Side-chain swaps in a nanobody against a YCII-related domain-containing protein

The target is a YCII-related domain-containing protein from leotiomyceta: MSSSAPTKEWLVQIPDHPNALDKRLAVRPQHLDGLKPKIDAGIVVFGGATLSKQPAEGEGPDMTGSVMLIKANTEEEVREFLENDPYTKGGAWNPKEAKIWPFKCAVRSAL

The starting nanobody, numbered sequentially along its chain, is: DVQLVESGGGLVQAGGSLRLSCAASGFTFSDYWMYWGRQAPGKGREWVSDIESDGRYTYYASSVKGRFTISRDNAKNTLYLQMNNLKPEDTALYYCVKDPNPLIPGSGIVWGQGTQVTVSS

Co-folded model of the target and the binder:
């Protein structure tokens, strides 16, 4: 459709299915590989995993879903992004429970 | 050129142990999560274990948890998989894999050629 980069921002919170950590880790490389061109293009502005708790000393993080800031022209494009991701196809993300807000980012620091 | 070279496979009796190694070159090893995958005859590729870049956190498929231990030596650019209490269903070609790092340009998935593990009953 359009060749111009989208400028509208969407904050996305998408939970994993229950007990999905193994499924998430199994497809994490494919998920990150598929995101790479969108990260390089500035379309995925930030992303990370939600945790069930901050891990105690010696524990690994217990990832329960994702939060992302994504640029897209419409909410439907964001939902298609989520539906087509390896995390959804691999049974980790639960897109039916995704929450998507139109967003106006005011403050963000680089990593 | 990124290279991942696995070794340490072989034929072993059920209940036995093997240690796999993966020698990495062509990238800054300590910047990347690494993992082991496997492919049994007639089956697709299966994730086995991950380790974070600094080795602080490790993750295991439920089928190997408690029997396999992933580790890394960032000074030697080497990834390891200690496999204990091996079962015939562990028979597979085992692959070392470099994960992408989305913060590093040109950091896609790279797969090793694999090392064969055969567990006889």
């Amino acid at each position: 459709m359009s060749s111009s980069a989208p400028t509208k921002e969407w904050l996305v919170q998408i939970p994993d299915h229950p007990n999905a950590l193994d499924k998430r880790l199994a497809v994490r490389p494919q998920h990150l590989d598929g995101l790479k061109p969108k990260i390089d293009a500035g379309i995925v502005v930030f992303g990370g995993a939600t945790l069930s708790k901050q891990p105690a000393e010696g524990e690994g993080p217990d990832m329960t879903g994702s939060v992302m800031l994504i640029k897209a022209n419409t909410e439907e494009e964001v939902r298609e992004f989520l539906e087509n991701d390896p995390y959804t196809k691999g049974g980790a993300w639960n897109p039916k429970e995704a929450k998507i807000w139109p967003f106006k980012c005011a403050v963000r620091s680089a990593l | 050129d990124v290279q991942l070279v696995e070794s340490g496979g072989g034929l072993v009796q059920a209940g036995g142990s093997l240690r796999l190694s993966c020698a990495a070159s062509g990238f800054t090893f300590s910047d990347y999560w690494m993992y082991w995958g496997r492919q049994a005859p007639g089956k697709g590729r299966e994730w086995v274990s991950d380790i974070e870049s600094d080795g602080r956190y490790t993750y295991y498929a439920s089928s190997v948890k408690g029997r396999f231990t992933i580790s890394r030596d960032n000074a030697k650019n080497t990834l390891y998989l200690q496999m204990n209490n091996l079962k015939p269903e562990d028979t597979a070609l085992y692959y070392c894999v470099k994960d992408p790092n989305p913060l590093i340009p040109g950091s896609g998935i790279v797969w090793g050629q694999g090392t064969q593990v055969t567990v006889s009953s």

Every structure, gain, loss and tie described here is computed rather than measured.

Carrying L103E/I109L in CDR3, the binder is predicted to interact with the target more weakly than the starting design, which remains the incumbent. E103 still lies against target L111, while L109 keeps target P29 and D33 and adds a backbone hydrogen bond to D33. A carboxylate beside a leucine may be the cost, but this step cannot separate the swaps.

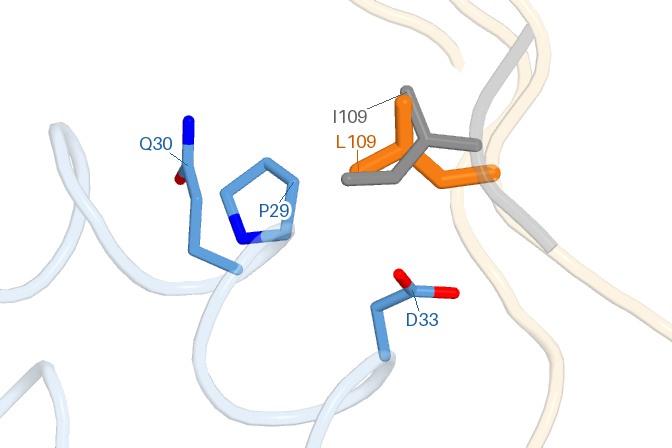
I109L beside target P29, Q30 and D33, with the old side chain gray, the new one orange and target residues blue. Only one of the repeated predictions is pictured each time, with dashes for its possible hydrogen bonds; the discussion ignores those that don't recur across predictions.

Against the target, the P102V/P105R form is predicted to perform far worse than the incumbent. In CDR3, P102 rests on target L32 and P105 grazes target K36. The variant cannot be placed reliably, so its contacts are unknown, though losing two prolines plausibly loosens the loop.

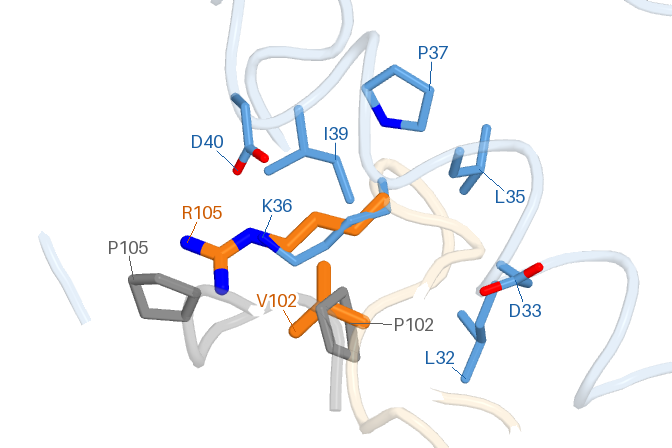
P102V/P105R laid onto the earlier design's pose, near target L32, K36 and I39.

The D50Y/I109T pair boosts predicted affinity and is carried forward. In CDR2, D50 hardly reaches target L25, whereas Y50 packs against it and hydrogen-bonds to its backbone. T109 trades isoleucine's packing on target P29 and D33 for a hydrogen bond to D33. Binder W47 also gains a bond to the backbone of target D22. A ring suits a leucine and a hydroxyl suits an aspartate, so either swap could be responsible.

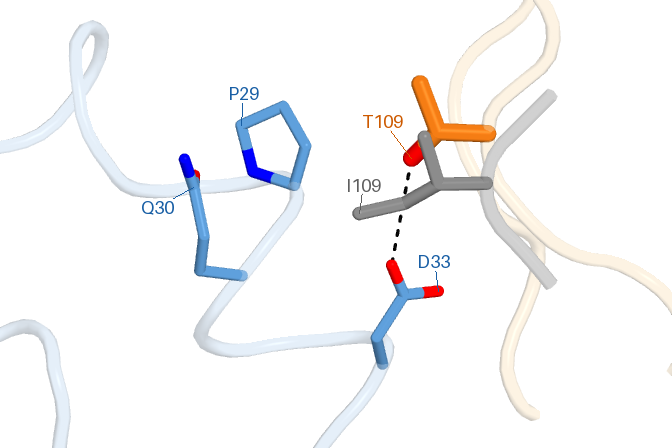
I109T beside target P29, Q30 and D33.

With P102L, the binder forms a weaker modelled interaction than the incumbent. Leucine keeps target L32 and I39 and adds packing on L35 and K36, but the hydrogen bond from its own backbone to target K36 disappears. Binder P100 also loses target D33. The loop shape that proline imposes seems worth more than extra hydrophobic surface.

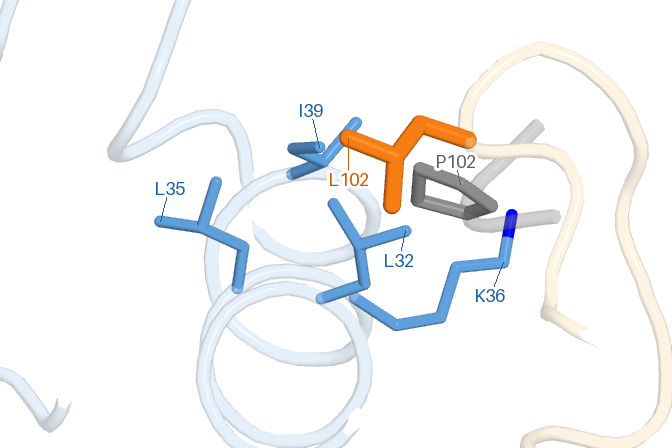
P102L among target L32, L35, K36 and I39.

The W33S form is expected to perform worse than the incumbent. In CDR1, W33 lies against target R28, and serine makes no lasting contact. Binder Y35 takes over Y50's hydrogen bond to the backbone of target L25, but the arginine has lost its aromatic partner, which is the likely cost.

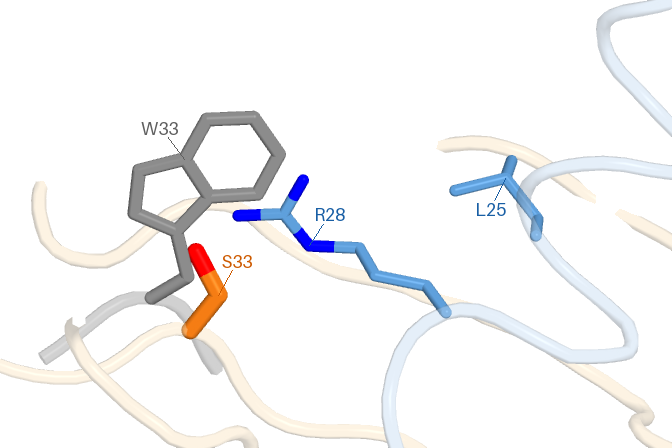
W33S near target L25 and R28.

The W33Y swap compromises predicted affinity. Tyrosine still meets target R28, so the contacts alone do not explain the loss. Perhaps the broader indole covers the arginine better.

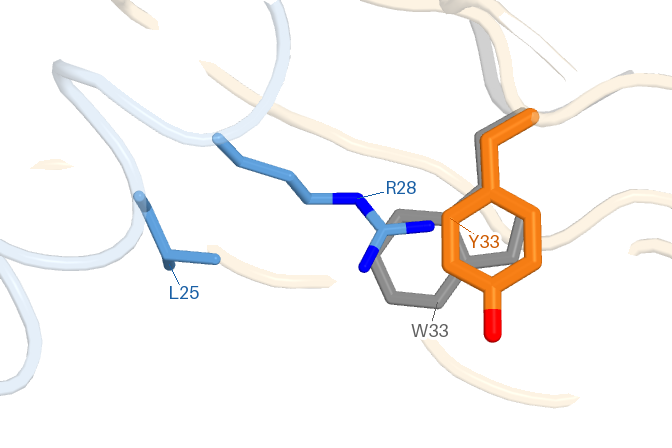
W33Y near target L25 and R28.

Carrying I104L, the binder forms a stronger predicted interaction and becomes the incumbent. I104 in CDR3 only brushes target K36, while L104 hydrogen-bonds to it through the binder's backbone. Since the side chain does not make that bond, I suspect that removing the beta branch lets the main chain settle more favorably.

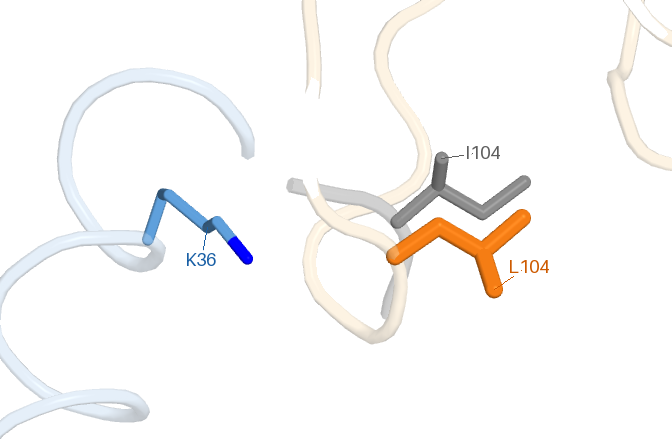
I104L beside target K36.

Against the target, the Y35H form is computed to outperform the incumbent, and it is kept. This CDR1 tyrosine packs against target P29, which histidine scarcely reaches. Meanwhile, binder T109 gains packing on that proline and a backbone hydrogen bond to target D33. The benefit may be indirect, with the smaller ring letting CDR3 sit closer to the helix.

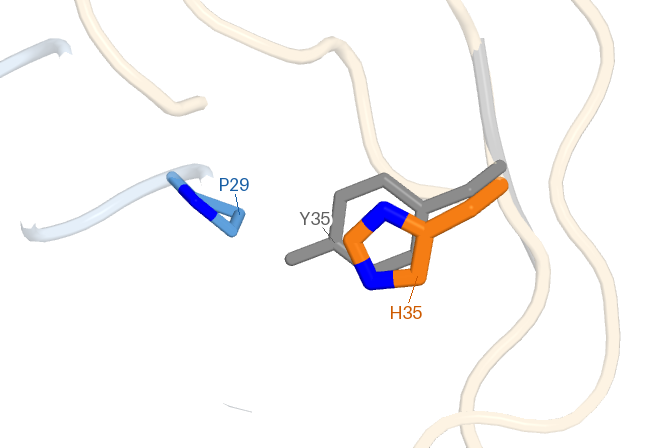
Y35H beside target P29.

The W33K/P100L pair severely compromises predicted affinity. K33 puts a positive charge beside target R28, where tryptophan offers a ring. In CDR3, L100 keeps target L32 but leaves P29 and D33 for K36. Binder W47 and Y50 also lose their hydrogen bonds to the target backbone. Repulsion and a shifted loop could both contribute.

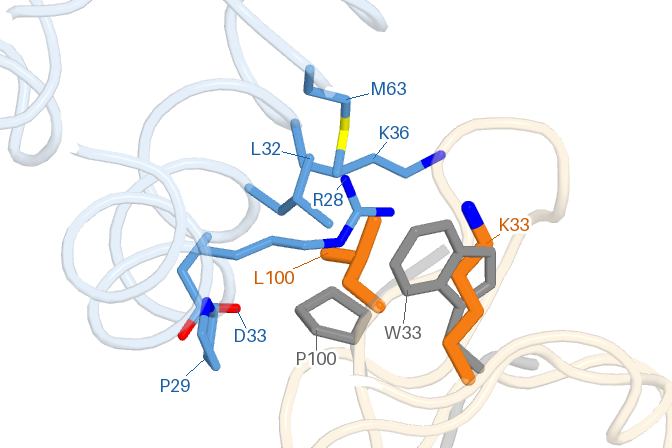
W33K/P100L near target R28, P29, L32, D33 and K36.

With D99H/P102A in CDR3, the modelled interaction is far weaker than the incumbent's. H99 touches target P29 but replaces the salt bridge to target R28 with a hydrogen bond. A102 only skims target L32, K36 and I39, and loses its backbone bond to K36. Two apparent anchors weaken together, so I cannot apportion the damage.

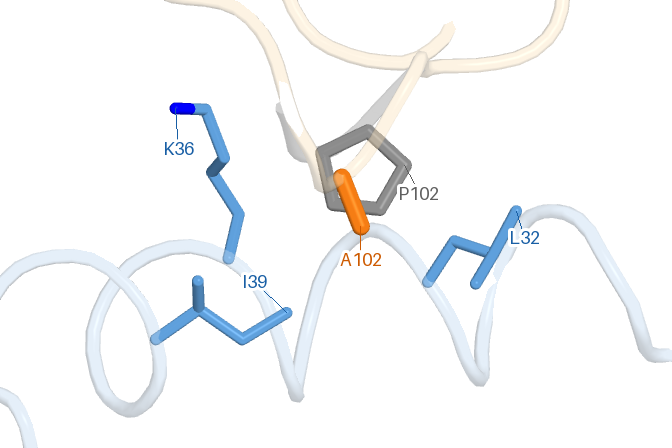
P102A near target L32, K36 and I39.

The H35E form is predicted to perform worse than the incumbent. Both side chains make only glancing contact with target P29, but with glutamate, binder T109 loses its packing on that proline. This again suggests that position 35 acts through CDR3, and that being smaller than tyrosine is not enough.

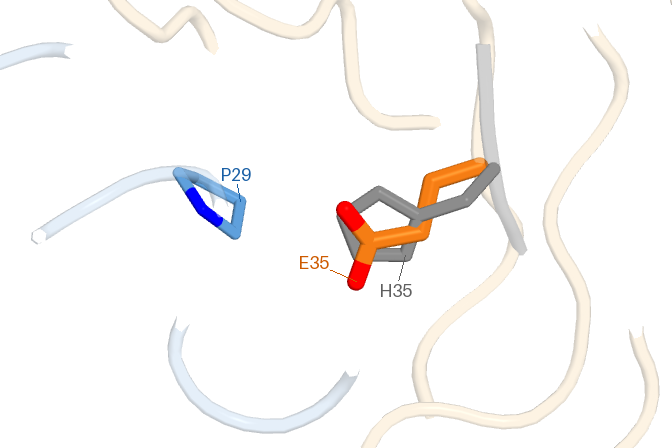
H35E beside target P29.

The T58V swap leaves predicted affinity about the same, and the incumbent stays. Either residue at this CDR2 position merely grazes target G60, so exchanging a hydroxyl for a methyl has little to act on.

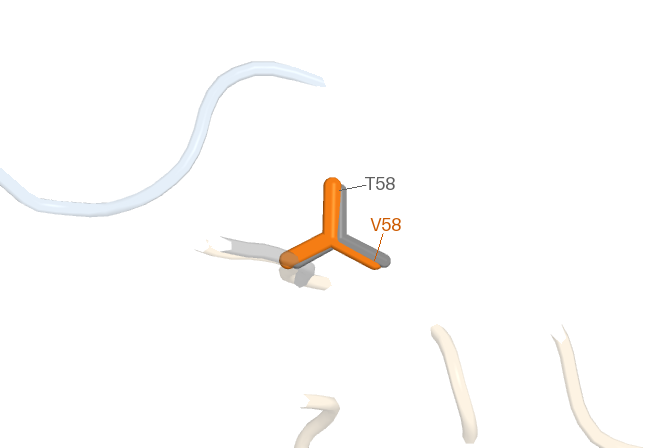
T58V, with no target residue close enough to be drawn.

Carrying L103W/T109H, the binder is expected to interact more weakly than the incumbent. W103 keeps target L111 and also reaches I39 and F46, while H109 preserves threonine's contacts with target P29 and D33. These contacts do not explain the decline, and they show that touching more of the target need not help.

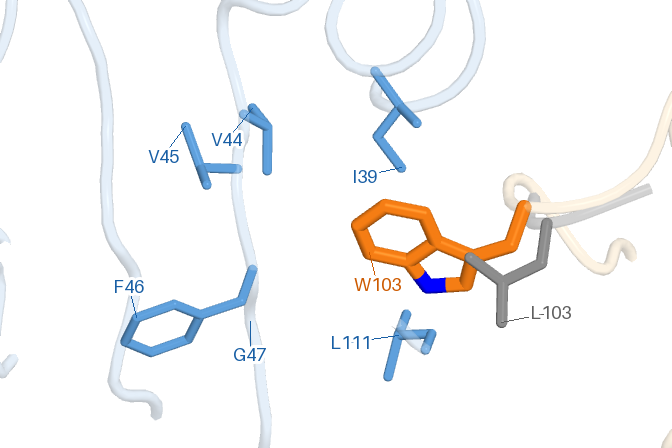
L103W near target I39, F46 and L111.

Against the target, the W33A form is computed to fall below the incumbent. Alanine gives up target R28, binder W47 and Y50 lose their hydrogen bonds to the target backbone, and binder Y57 leaves target P55. Together with the serine result, this suggests that the tryptophan also helps seat its neighbors.

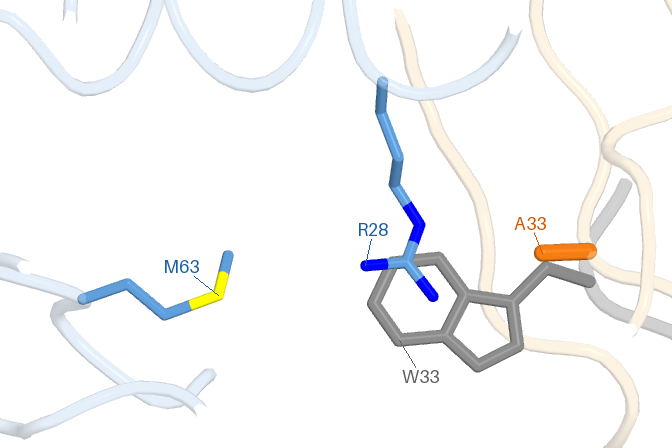
W33A near target R28 and M63.

The Y57W swap roughly preserves predicted affinity and is not adopted. In CDR2, Y57 already lies along the target loop at P55, E59, G60 and P61. Tryptophan adds target A56 and E57 for no evident gain, perhaps because that stretch offers little hydrophobic surface to bury.

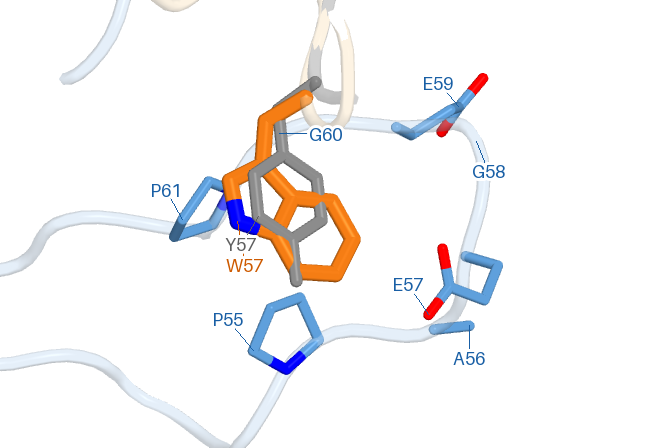
Y57W along target residues P55 to P61.

With Y59F/S107Q, the modelled interaction about matches that of the incumbent, which is retained. F59 in CDR2 keeps target L25, P61 and M63 and adds G60, suggesting that the ring matters more than the hydroxyl. In CDR3, S107 has only a marginal contact with target K36 to lose, and Q107 finds no steady partner.

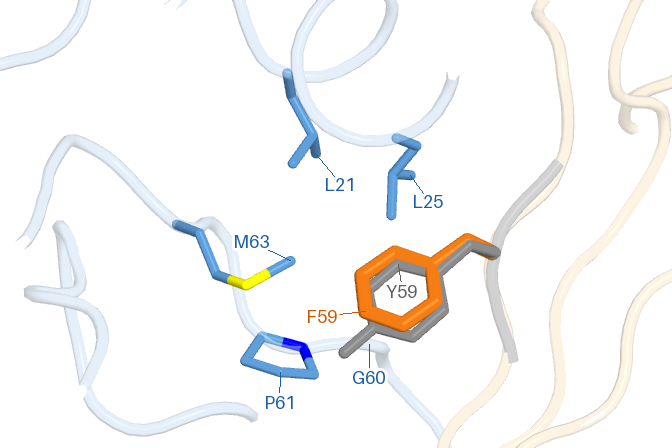
Y59F among target L21, L25, G60, P61 and M63.

The L104Q/T109Y form is predicted to perform worse than the incumbent. Q104 retains the backbone hydrogen bond to target K36. Y109 rests on target P29 and Q30 but loses the side-chain and backbone bonds to D33. That loss looks the likelier cause, although neither swap is tested alone.

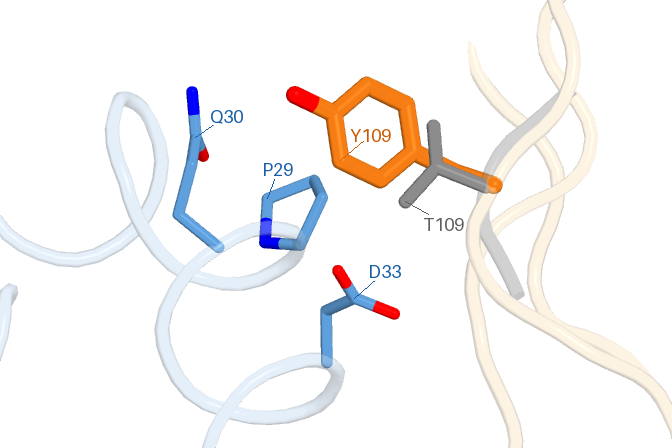
T109Y beside target P29, Q30 and D33.

The best design overall carries Y35H/D50Y/I104L/I109T. Its interface is confidently modelled, and it is predicted to bind far better than the start. Its sequence is: DVQLVESGGGLVQAGGSLRLSCAASGFTFSDYWMHWGRQAPGKGREWVSYIESDGRYTYYASSVKGRFTISRDNAKNTLYLQMNNLKPEDTALYYCVKDPNPLLPGSGTVWGQGTQVTVSS

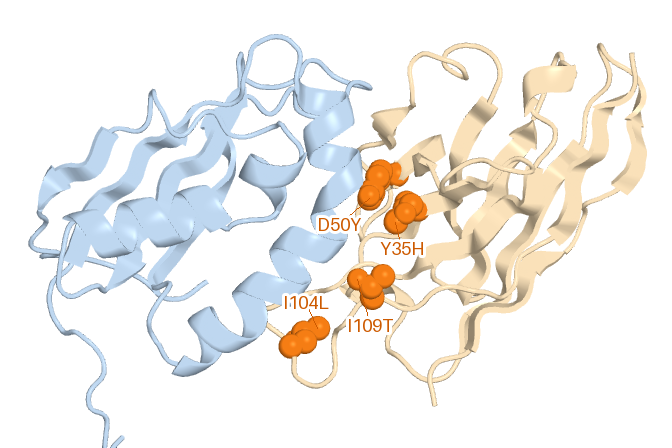
The final complex, with the target pale blue, the binder pale orange and the side chains changed by Y35H/D50Y/I104L/I109T as orange spheres.

The predictions favor a binder that follows the target's helical surface from D22 to I39. Target R28 is best served by a tryptophan at binder position 33 and, apparently, the salt bridge from D99. Around target L25, the favored binder presents aromatic rings at W47, Y50 and position 59, the first two also bonding to the target backbone. Either tyrosine or tryptophan at binder position 57 covers the nearby target loop.

In CDR3, the predictions favor prolines at 100 and 102 against target L32, and leucines at 103, against target L111, and at 104, whose backbone meets target K36. They also favor a small hydrogen-bonding threonine at 109 facing target D33, with histidine at binder position 35 apparently helping it seat. They argue against shrinking W33, replacing P102 or putting glutamate at 35 and, less certainly because the swaps come in pairs, against a positive charge near target R28, a charged or larger residue at binder position 103, and bulk at 109.